Client: A phenylalanine sits on a target loop, its backbone hydrogen-bonded to a strand of my 89-residue minibinder. The target is the spermidine/putrescine import ATP-binding protein PotA.

Target sequence: MTLAVQFTQVSRLFGEVKAVDRVSIDIQDGEFFSMLGPSGSGKTTCLRLIAGFEQPSHGSIRIHGAEAAGLPPYQRDVNTVFQDYALFPHMSVLDNVAYGLKVKGVGKQERRARAEEALGMVALGGYGARKPVQLSGGQRQRVALARALVNRPRVLLLDEPLGALDLKLREQMQSELKKLQRQLGITFIFVTHDQTEALSMSDRVAVFNRGRIEQVDTPRNLYMKPATTFVAEFVGTSNVLRGDLASQLAGNALPFSIRPEHIRLGEAAASGQVQVSGVLHDIQYQGSATRYELKLDNGQLLNVSQANNQWQADVAQLQPGQRLAAHWAREAMTPLQETVLSEGR

Starting binder: MMKIENVHRIFENDDYAIYQFFLRIQFKHPPSYPELFLTVRADTSDGDAKRLMGELSVETIINEYGVDPNDVSTGDIDFSDVDEFFANQ

A model of the two together, with the target as the first chain:
Amino acid sequence: MTLAVQFTQVSRLFGEVKAVDRVSIDIQDGEFFSMLGPSGSGKTTCLRLIAGFEQPSHGSIRIHGAEAAGLPPYQRDVNTVFQDYALFPHMSVLDNVAYGLKVKGVGKQERRARAEEALGMVALGGYGARKPVQLSGGQRQRVALARALVNRPRVLLLDEPLGALDLKLREQMQSELKKLQRQLGITFIFVTHDQTEALSMSDRVAVFNRGRIEQVDTPRNLYMKPATTFVAEFVGTSNVLRGDLASQLAGNALPFSIRPEHIRLGEAAASGQVQVSGVLHDIQYQGSATRYELKLDNGQLLNVSQANNQWQADVAQLQPGQRLAAHWAREAMTPLQETVLSEGR
Amino acid sequence: MMKIENVHRIFENDDYAIYQFFLRIQFKHPPSYPELFLTVRADTSDGDAKRLMGELSVETIINEYGVDPNDVSTGDIDFSDVDEFFANQ
Repeated sequence: MTLAVQFTQVSRLFGEVKAVDRVSIDIQDGEFFSMLGPSGSGKTTCLRLIAGFEQPSHGSIRIHGAEAAGLPPYQRDVNTVFQDYALFPHMSVLDNVAYGLKVKGVGKQERRARAEEALGMVALGGYGARKPVQLSGGQRQRVALARALVNRPRVLLLDEPLGALDLKLREQMQSELKKLQRQLGITFIFVTHDQTEALSMSDRVAVFNRGRIEQVDTPRNLYMKPATTFVAEFVGTSNVLRGDLASQLAGNALPFSIRPEHIRLGEAAASGQVQVSGVLHDIQYQGSATRYELKLDNGQLLNVSQANNQWQADVAQLQPGQRLAAHWAREAMTPLQETVLSEGR
Repeated sequence: MMKIENVHRIFENDDYAIYQFFLRIQFKHPPSYPELFLTVRADTSDGDAKRLMGELSVETIINEYGVDPNDVSTGDIDFSDVDEFFANQ
């Protein structure tokens, strides 16, 4: 496997603010890689460092094995899809998609044909003659994607490109982006705050917090084996239990996570189970599953998720206010660390 | 320590022209390279287009990089690539 992008101890400072703080990442060529995190976590700055819109304060960045330090954006073999689309209102959709080919000297007939092909990839076939004002926000975003793909860059950077789409179209575009990446074989680097997008599309995900990486892993491992309390709380739904209760249940001082779907209501019947008791605080029917919220004796909330099977007619009639036990296999517990503790202070 | 780099005229018709360029900005930090787009009337002279590129660049530095308006002017910009671009038209 060859690397498309490599960060080695990269920092970007703006005065005293460490927007990116000693980040190391290896992104493989042809990989769908996502950077996931809250606003201000450093993910967008990392995207800009790859694109060349910002230069690193420290560390090195290699793109396809070549040091990128000192290279301006227009000398890098990357294209960026921005959150705000940045379509030219006076140009047709087709001309918006094709302008980068014009800059490269591609003739009018050829660049229009390639732009039409790119529009077809994003389900906007036949829209070439329209102006941006005639498009919905989601359609404008798809035009921006076609524009970034039209010259087949080796690396495509996507900055929250699905944020303006309704749920159905977002799911469709996720599938289309995944298929396009597989067909084209180019590297996608996708920046998002939405964990569902990152987990569903990506080969690997880097979880960012406060300018640093908390964990880089496959979607499955981020969900099943979170390394830190931040990842456990940010990726999916989890219970993170701390303090004296965690010490009692786990036998050590570390917090641990336990996923709601791994917890059963009722008394434990077998050894090797961990049991807690609490008062049923809330019940939320969600269709395919029901979510139960227990208030434990120490005041912490425990979420339990139980799949709803169509033929289980004798489900126990639970009411808020009841005192219940809940239990799980000890192996379902994942010990966690608080945010990276080994960095030199 | 500002320079306008990599100028292209990416669109033109009877009414408008659009220029695309990068602005290299370096003060206390490593360089930043925002991409800028300038739309002008089709009959805009090369000299006026250059002036407008400079004005957009100063506006960007003030608004997006927080520089005091009194500390920056178009006189701080290296226009050599802009001059070369228009000389080669």

Consultant: That is target Phe53, paired with binder Tyr33. Elsewhere, binder Glu5, Asn6 and Phe22 gather around target Tyr74, while binder Ile10, Ile18 and Phe37 cover target Phe88. All structures and outcomes here are computed predictions about the interface, not measurements.

Client: Taking the start as the baseline, which binds more tightly: that, or a binder with p.Glu5Met, p.Ile10Leu and p.Phe37Trp?

Consultant: The baseline, by a wide predicted margin. Methionine cannot reproduce binder Glu5's hydrogen bond to target Tyr74, and the other swaps may fit poorly against target Phe88. The design has no reliable pose, so these are inferences.

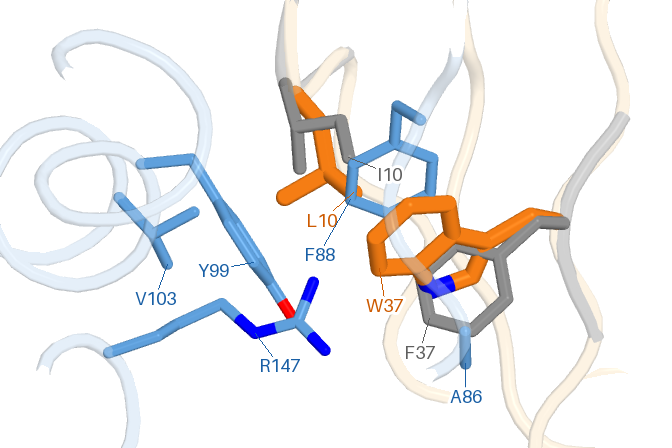
Swaps p.Phe37Trp and p.Ile10Leu overlaid on the baseline pose, with old side chains gray, new ones orange and target residues, including Phe88 and Tyr99, blue. Only one of the repeated predictions is pictured each time, with dashes for its possible hydrogen bonds; some don't hold up in repeat predictions, and the text doesn't count them.

Client: Would p.Ile10Val, p.Ile18Tyr and p.His29Tyr compromise the hold?

Consultant: Yes, severely, the predictions say. Binder Ile18 lies against target Phe88 and Met91, where tyrosine may be too bulky. Binder His29 hydrogen-bonds to the backbone of target Leu13 and Gly15, a geometry tyrosine probably cannot copy. The new contacts are unknown.

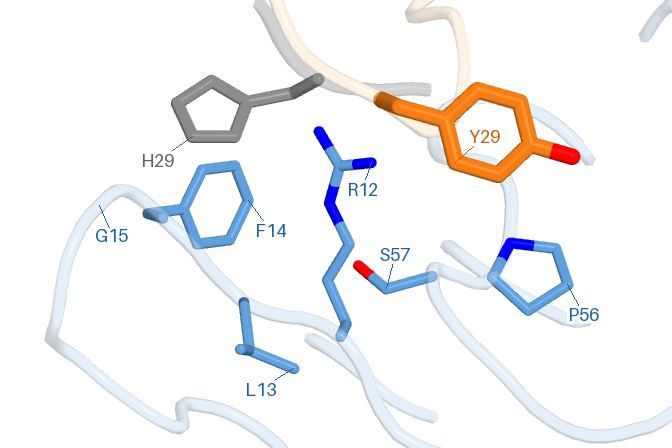
Swap p.His29Tyr overlaid on the baseline pose beside target Leu13, Phe14 and Gly15.

Client: Does a design with p.Glu5Met, p.Asn6Val and p.Tyr33His hold on more tightly?

Consultant: Seemingly not; its modelled grip loosens greatly, and its placement is uncertain. The first two swaps alter partners of target Tyr74, while histidine offers target Pro72 and Pro73 a smaller, more polar ring than binder Tyr33 does. Any of these could be responsible.

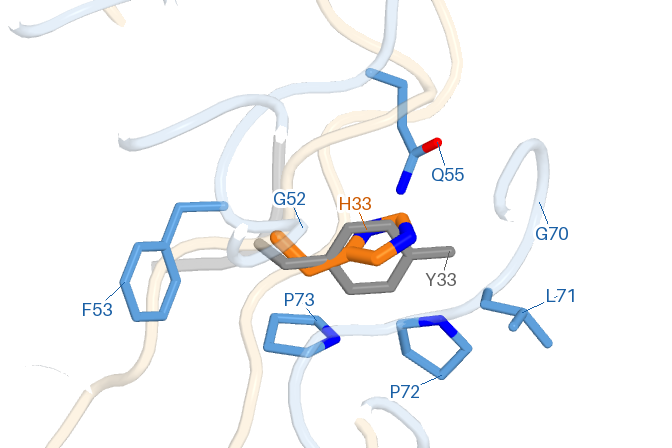
Swap p.Tyr33His overlaid on the baseline pose near target Phe53, Pro72 and Pro73.

Client: Compare p.Pro34Ala, p.Ala49Val and p.Asp78Ser with the baseline: which binds more tightly?

Consultant: The new design is predicted to, and it becomes the baseline. None of these positions steadily touches the target, before or after. However, binder Tyr33 and Glu35 now rest against target Phe53, while binder Pro30 leaves target Pro56 and binder Tyr33 leaves target Gln55. Removing the proline may let that strand adjust, but no swap is isolated.

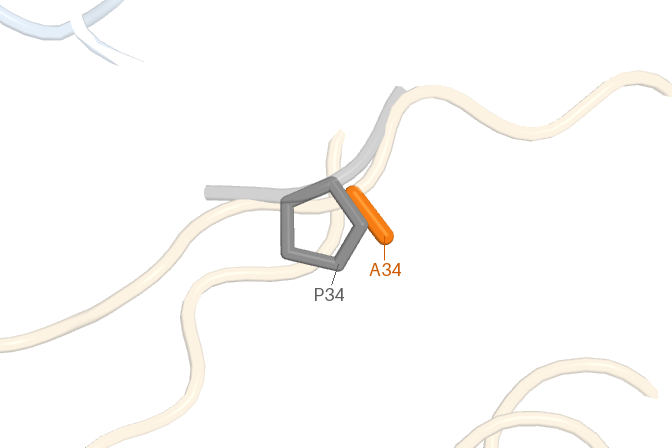
Swap p.Pro34Ala, with no target residue close enough to draw.

Client: Would adding p.Arg9Lys, p.Ile10Val, p.Phe22Met and p.Pro31Ile weaken the hold?

Consultant: Yes, a weaker hold is expected. The shorter binder Val10 keeps target Tyr99 but loses Phe88, and binder Pro30 loses its backbone hydrogen bond to target Arg12 while regaining Pro56. Both losses may matter. Binder Met22 retains phenylalanine's partners, Lys9 still only grazes target Lys102, and binder Ile31 meets target Gln55 through a backbone hydrogen bond instead of packing.

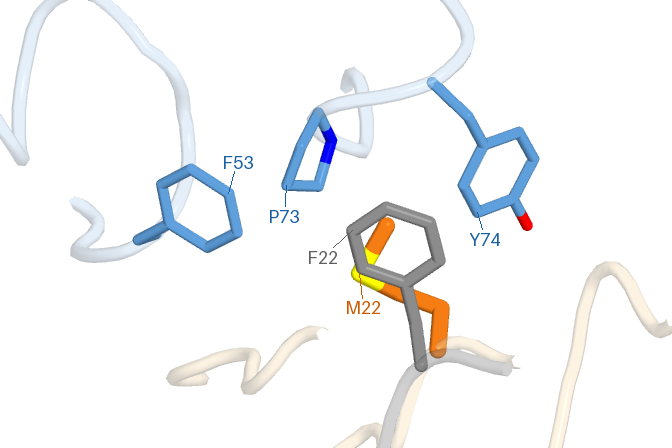
Swap p.Phe22Met beside target Phe53, Pro73 and Tyr74.

Client: Do p.Phe22Leu, p.Pro30Asp and p.Ser32Asp tighten the grip?

Consultant: Seemingly not; it is predicted to be far looser, with no dependable pose. Binder Ser32 hydrogen-bonds to target Arg12 and Glu54, and aspartate could repel that glutamate. Leucine also removes an aromatic ring from beside target Phe53 and Tyr74.

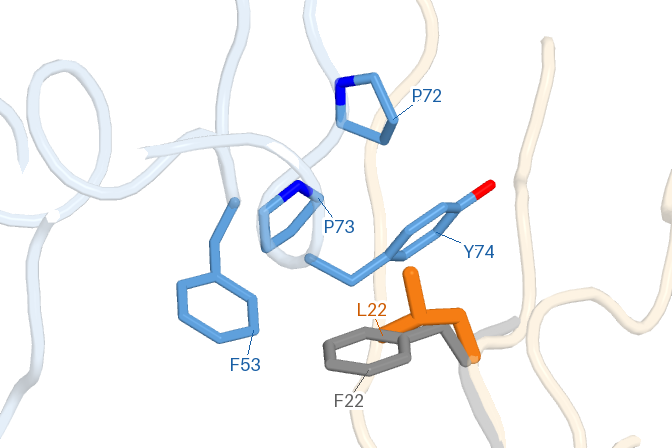
Swap p.Phe22Leu overlaid on the baseline pose near target Phe53, Pro73 and Tyr74.

Client: Which binds better, the baseline or a design with p.Glu5Phe, p.Ile10Met, p.Phe11Trp and p.Tyr33Met?

Consultant: The predictions strongly favor the baseline. The design gives up the glutamate that bonds to target Tyr74 and the ring against target Pro72 and Pro73. Its new contacts are unresolved, but hydrophobic character alone seems insufficient.

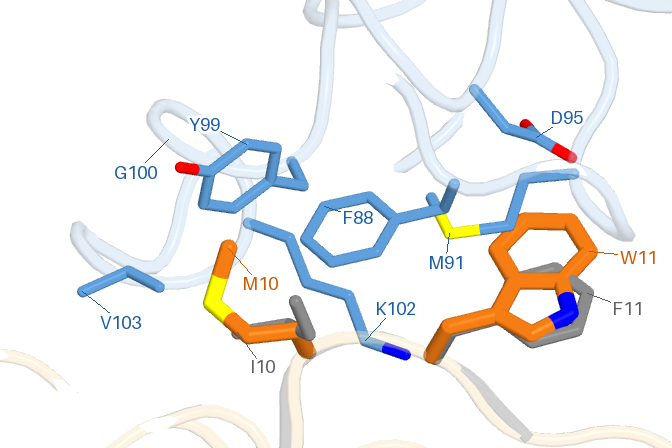
Swaps p.Phe11Trp and p.Ile10Met overlaid on the baseline pose near target Phe88, Met91, Asp95 and Tyr99.

Client: Would p.Glu5Tyr, p.Phe11Met, p.Tyr16Lys and p.Ile18Phe compromise binding?

Consultant: Yes, predicted binding falls sharply. Binder Tyr16 lies against target His90 and hydrogen-bonds to its backbone, a double role that flexible lysine may not fill. Phenylalanine might also crowd target Phe88 and Met91, though no trustworthy pose confirms it.

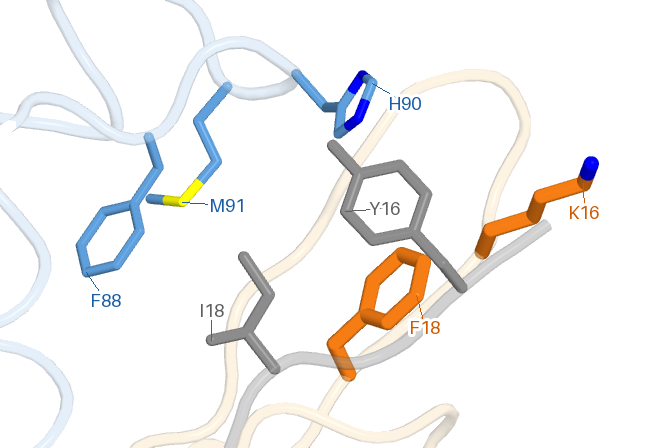
Swaps p.Tyr16Lys and p.Ile18Phe overlaid on the baseline pose beside target Phe88, His90 and Met91.

Client: Does the binder hold more tightly with p.Asn6Val, p.Phe11Gln and p.Phe37Met?

Consultant: Apparently not; the computed hold is much weaker and the placement unclear. Two binder rings disappear, Phe11 from target Met91 and Asp95, and Phe37 from target Phe88 and Tyr99. Flexible replacements plausibly cover this largely nonpolar patch less well.

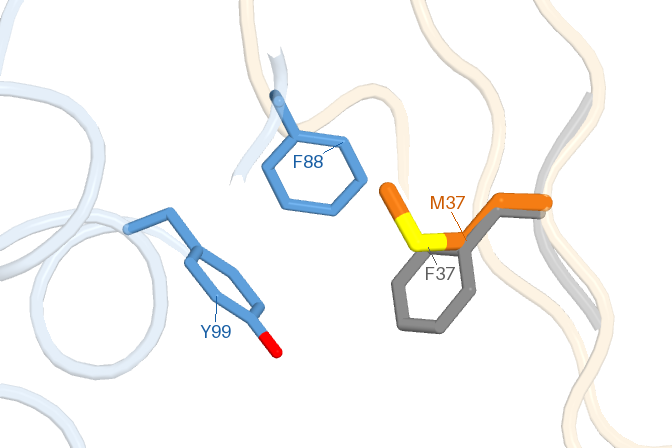
Swap p.Phe37Met overlaid on the baseline pose beside target Phe88 and Tyr99.

Client: Set p.Asn6Trp, p.Ile10Phe, p.Pro31His and p.Phe37Ile against the baseline: which is tighter?

Consultant: The baseline is expected to be far tighter. Binder positions 10 and 37 both touch target Phe88 and Tyr99, so exchanging their side chains preserves composition but perhaps not fit. Without a credible pose, the bulkier residues facing target Tyr74 and Gln55 are equally suspect.

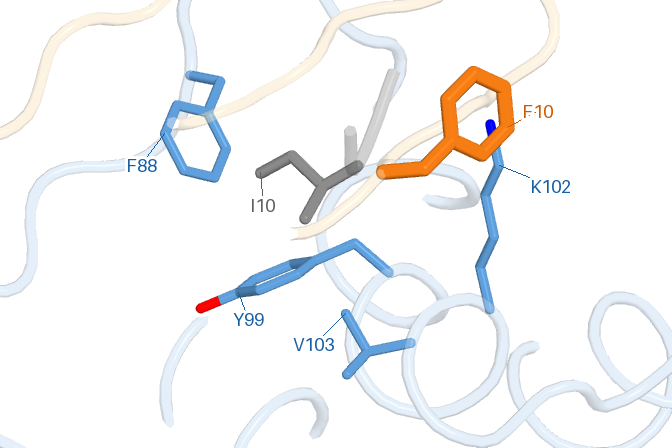
Swap p.Ile10Phe overlaid on the baseline pose near target Phe88, Tyr99 and Val103.

Client: Would p.Glu5Pro, p.Pro30Ile and p.Tyr33Ala loosen the hold?

Consultant: Yes, drastically in the prediction, which settles on no clear arrangement. Alanine could keep the backbone bond to target Phe53, but lacks a ring to cover Pro72 and Pro73. Proline removes the side chain bonding to target Tyr74 and may distort the binder's first strand.

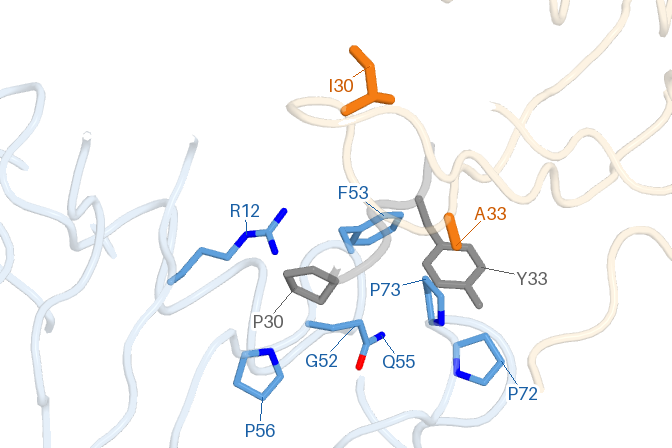
Swaps p.Tyr33Ala and p.Pro30Ile overlaid on the baseline pose near target Arg12, Phe53, Pro72 and Pro73.

Client: Do p.His8Leu, p.Ile18Tyr, p.Ser32Thr and p.Tyr65Ile give a firmer grip?

Consultant: Seemingly not; the modelled grip is far weaker, its geometry uncertain. Threonine keeps a hydroxyl, but its methyl could disturb the bonds to target Arg12 and Glu54. Tyrosine may again crowd target Phe88, and binder His8's contact with target Val103 is also at stake.

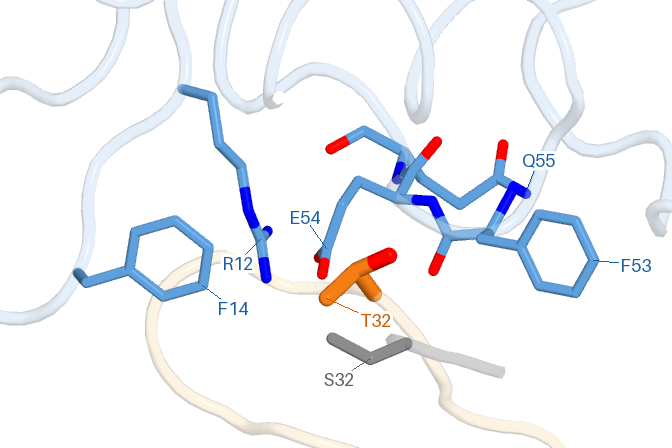
Swap p.Ser32Thr overlaid on the baseline pose beside target Arg12, Phe14 and Glu54.

Client: Which binds more tightly, the baseline or a design with p.Val7Pro, p.Pro30Gly, p.Arg41Lys and p.Leu56Met?

Consultant: The new design, as modelled, so it becomes the baseline. Binder Gly30 gives up proline's packing against target Arg12, Gln55 and Ser57 but keeps the backbone bond to Arg12. Next door, binder His29 gains backbone hydrogen bonds to target Arg12 and Ser57 and settles against Leu13. Glycine's flexibility may let the loop seat better, although the other swaps, which make no steady target contact, could contribute.

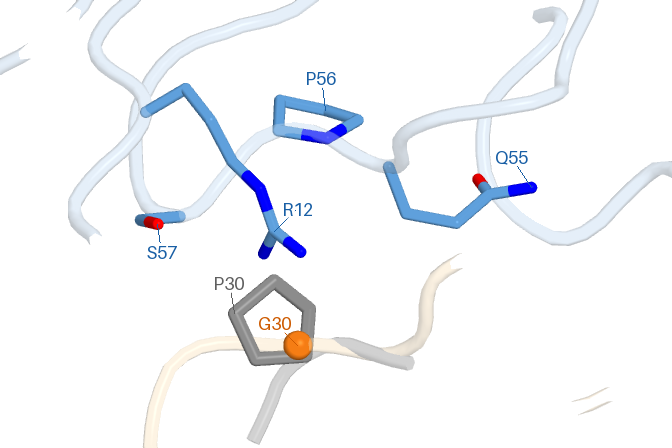
Swap p.Pro30Gly beside target Arg12, Gln55, Pro56 and Ser57.

Client: Would p.Ser32Glu, p.Glu35Gln, p.Phe37Gly and p.Tyr65Val compromise that hold?

Consultant: Yes, a large loss is predicted, with no reliable pose. Glycine strips away the ring against target Phe88 and Tyr99 and may destabilize the binder's strand. Glutamate puts a longer, negative side chain where serine bonds to target Glu54, inviting repulsion.

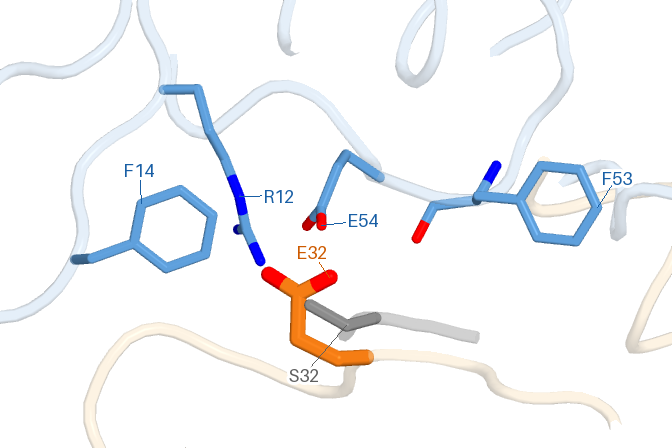
Swap p.Ser32Glu overlaid on the baseline pose near target Arg12 and Glu54.

Client: Does a design with p.Gln20Arg, p.Asp46Arg, p.Ile61Ala and p.Val67Ile hold on more tightly?

Consultant: Seemingly not; its predicted grip stays similar, and the baseline stands. Binder Gln20 only brushes target Tyr99 and Val103, whereas arginine rests against Val103, with no evident net benefit. The other positions have no steady target contact either way.

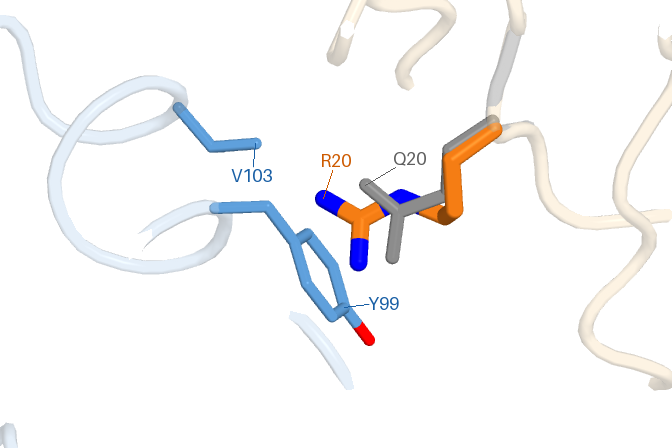
Swap p.Gln20Arg beside target Tyr99 and Val103.

Client: Compare p.Gln20Lys, p.Phe22Met, p.Ser32Trp and p.Tyr33Asp with the baseline: which holds better?

Consultant: The baseline, by a large computed margin. Tryptophan probably cannot reproduce serine's bridge between target Arg12 and Glu54, and aspartate brings charge where a ring meets target Phe53, Pro72 and Pro73. Where the new side chains would sit is unresolved.

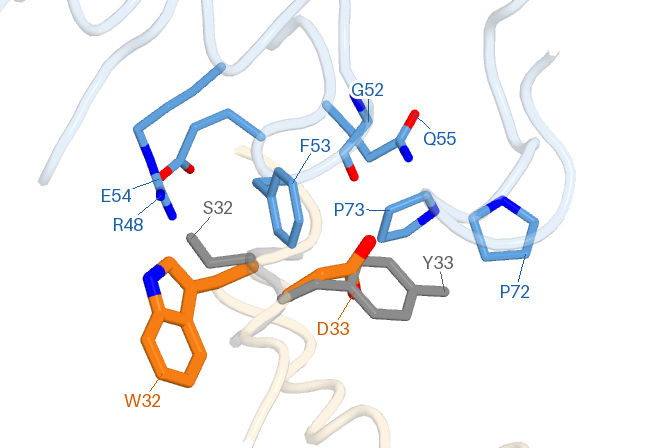
Swaps p.Tyr33Asp and p.Ser32Trp overlaid on the baseline pose near target Phe53, Glu54, Pro72 and Pro73.

Client: Which design is best overall?

Consultant: The one carrying p.Pro34Ala, p.Ala49Val and p.Asp78Ser together with p.Val7Pro, p.Pro30Gly, p.Arg41Lys and p.Leu56Met. It is predicted to bind far better than the start, with a confidently modelled interface.

Its sequence: MMKIENPHRIFENDDYAIYQFFLRIQFKHGPSYAELFLTVKADTSDGDVKRLMGEMSVETIINEYGVDPNDVSTGDISFSDVDEFFANQ

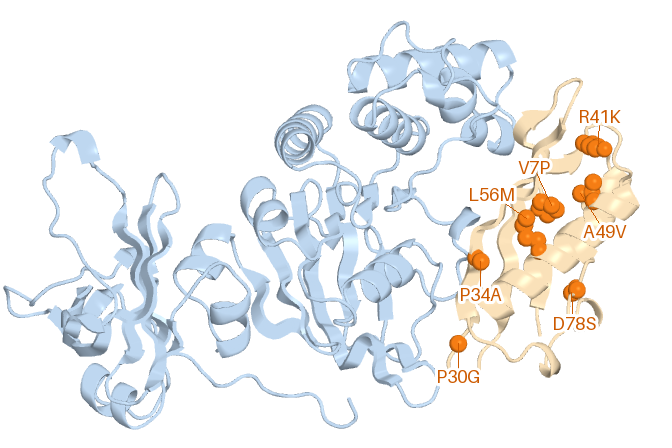
The whole final complex, with the target pale blue, the binder pale orange and side chains that differ from the start as orange spheres.

Client: What does this target want from a binder?

Consultant: The predictions favor closely fitted hydrophobic side chains: binder Ile10, Phe11, Ile18 and Phe37 over the patch formed by target Phe88, Met91 and Tyr99, with binder Tyr16 on target His90. They favor rings at binder positions 22 and 33 against target Phe53 and Pro73, and a hydrogen-bonding partner such as binder Glu5 for target Tyr74.

Along binder residues 29 to 33, they favor a backbone able to bond with target Arg12, Phe53, Gln55 and Ser57. In the best design that stretch includes glycine at 30 and a small serine at 32 bridging target Arg12 and Glu54, followed by alanine at 34.

They discourage acidic or bulky residues at binder position 32, aromatic bulk at 18, and losing the rings at 33 or 37. Every design combines several swaps, so each of these preferences remains an inference.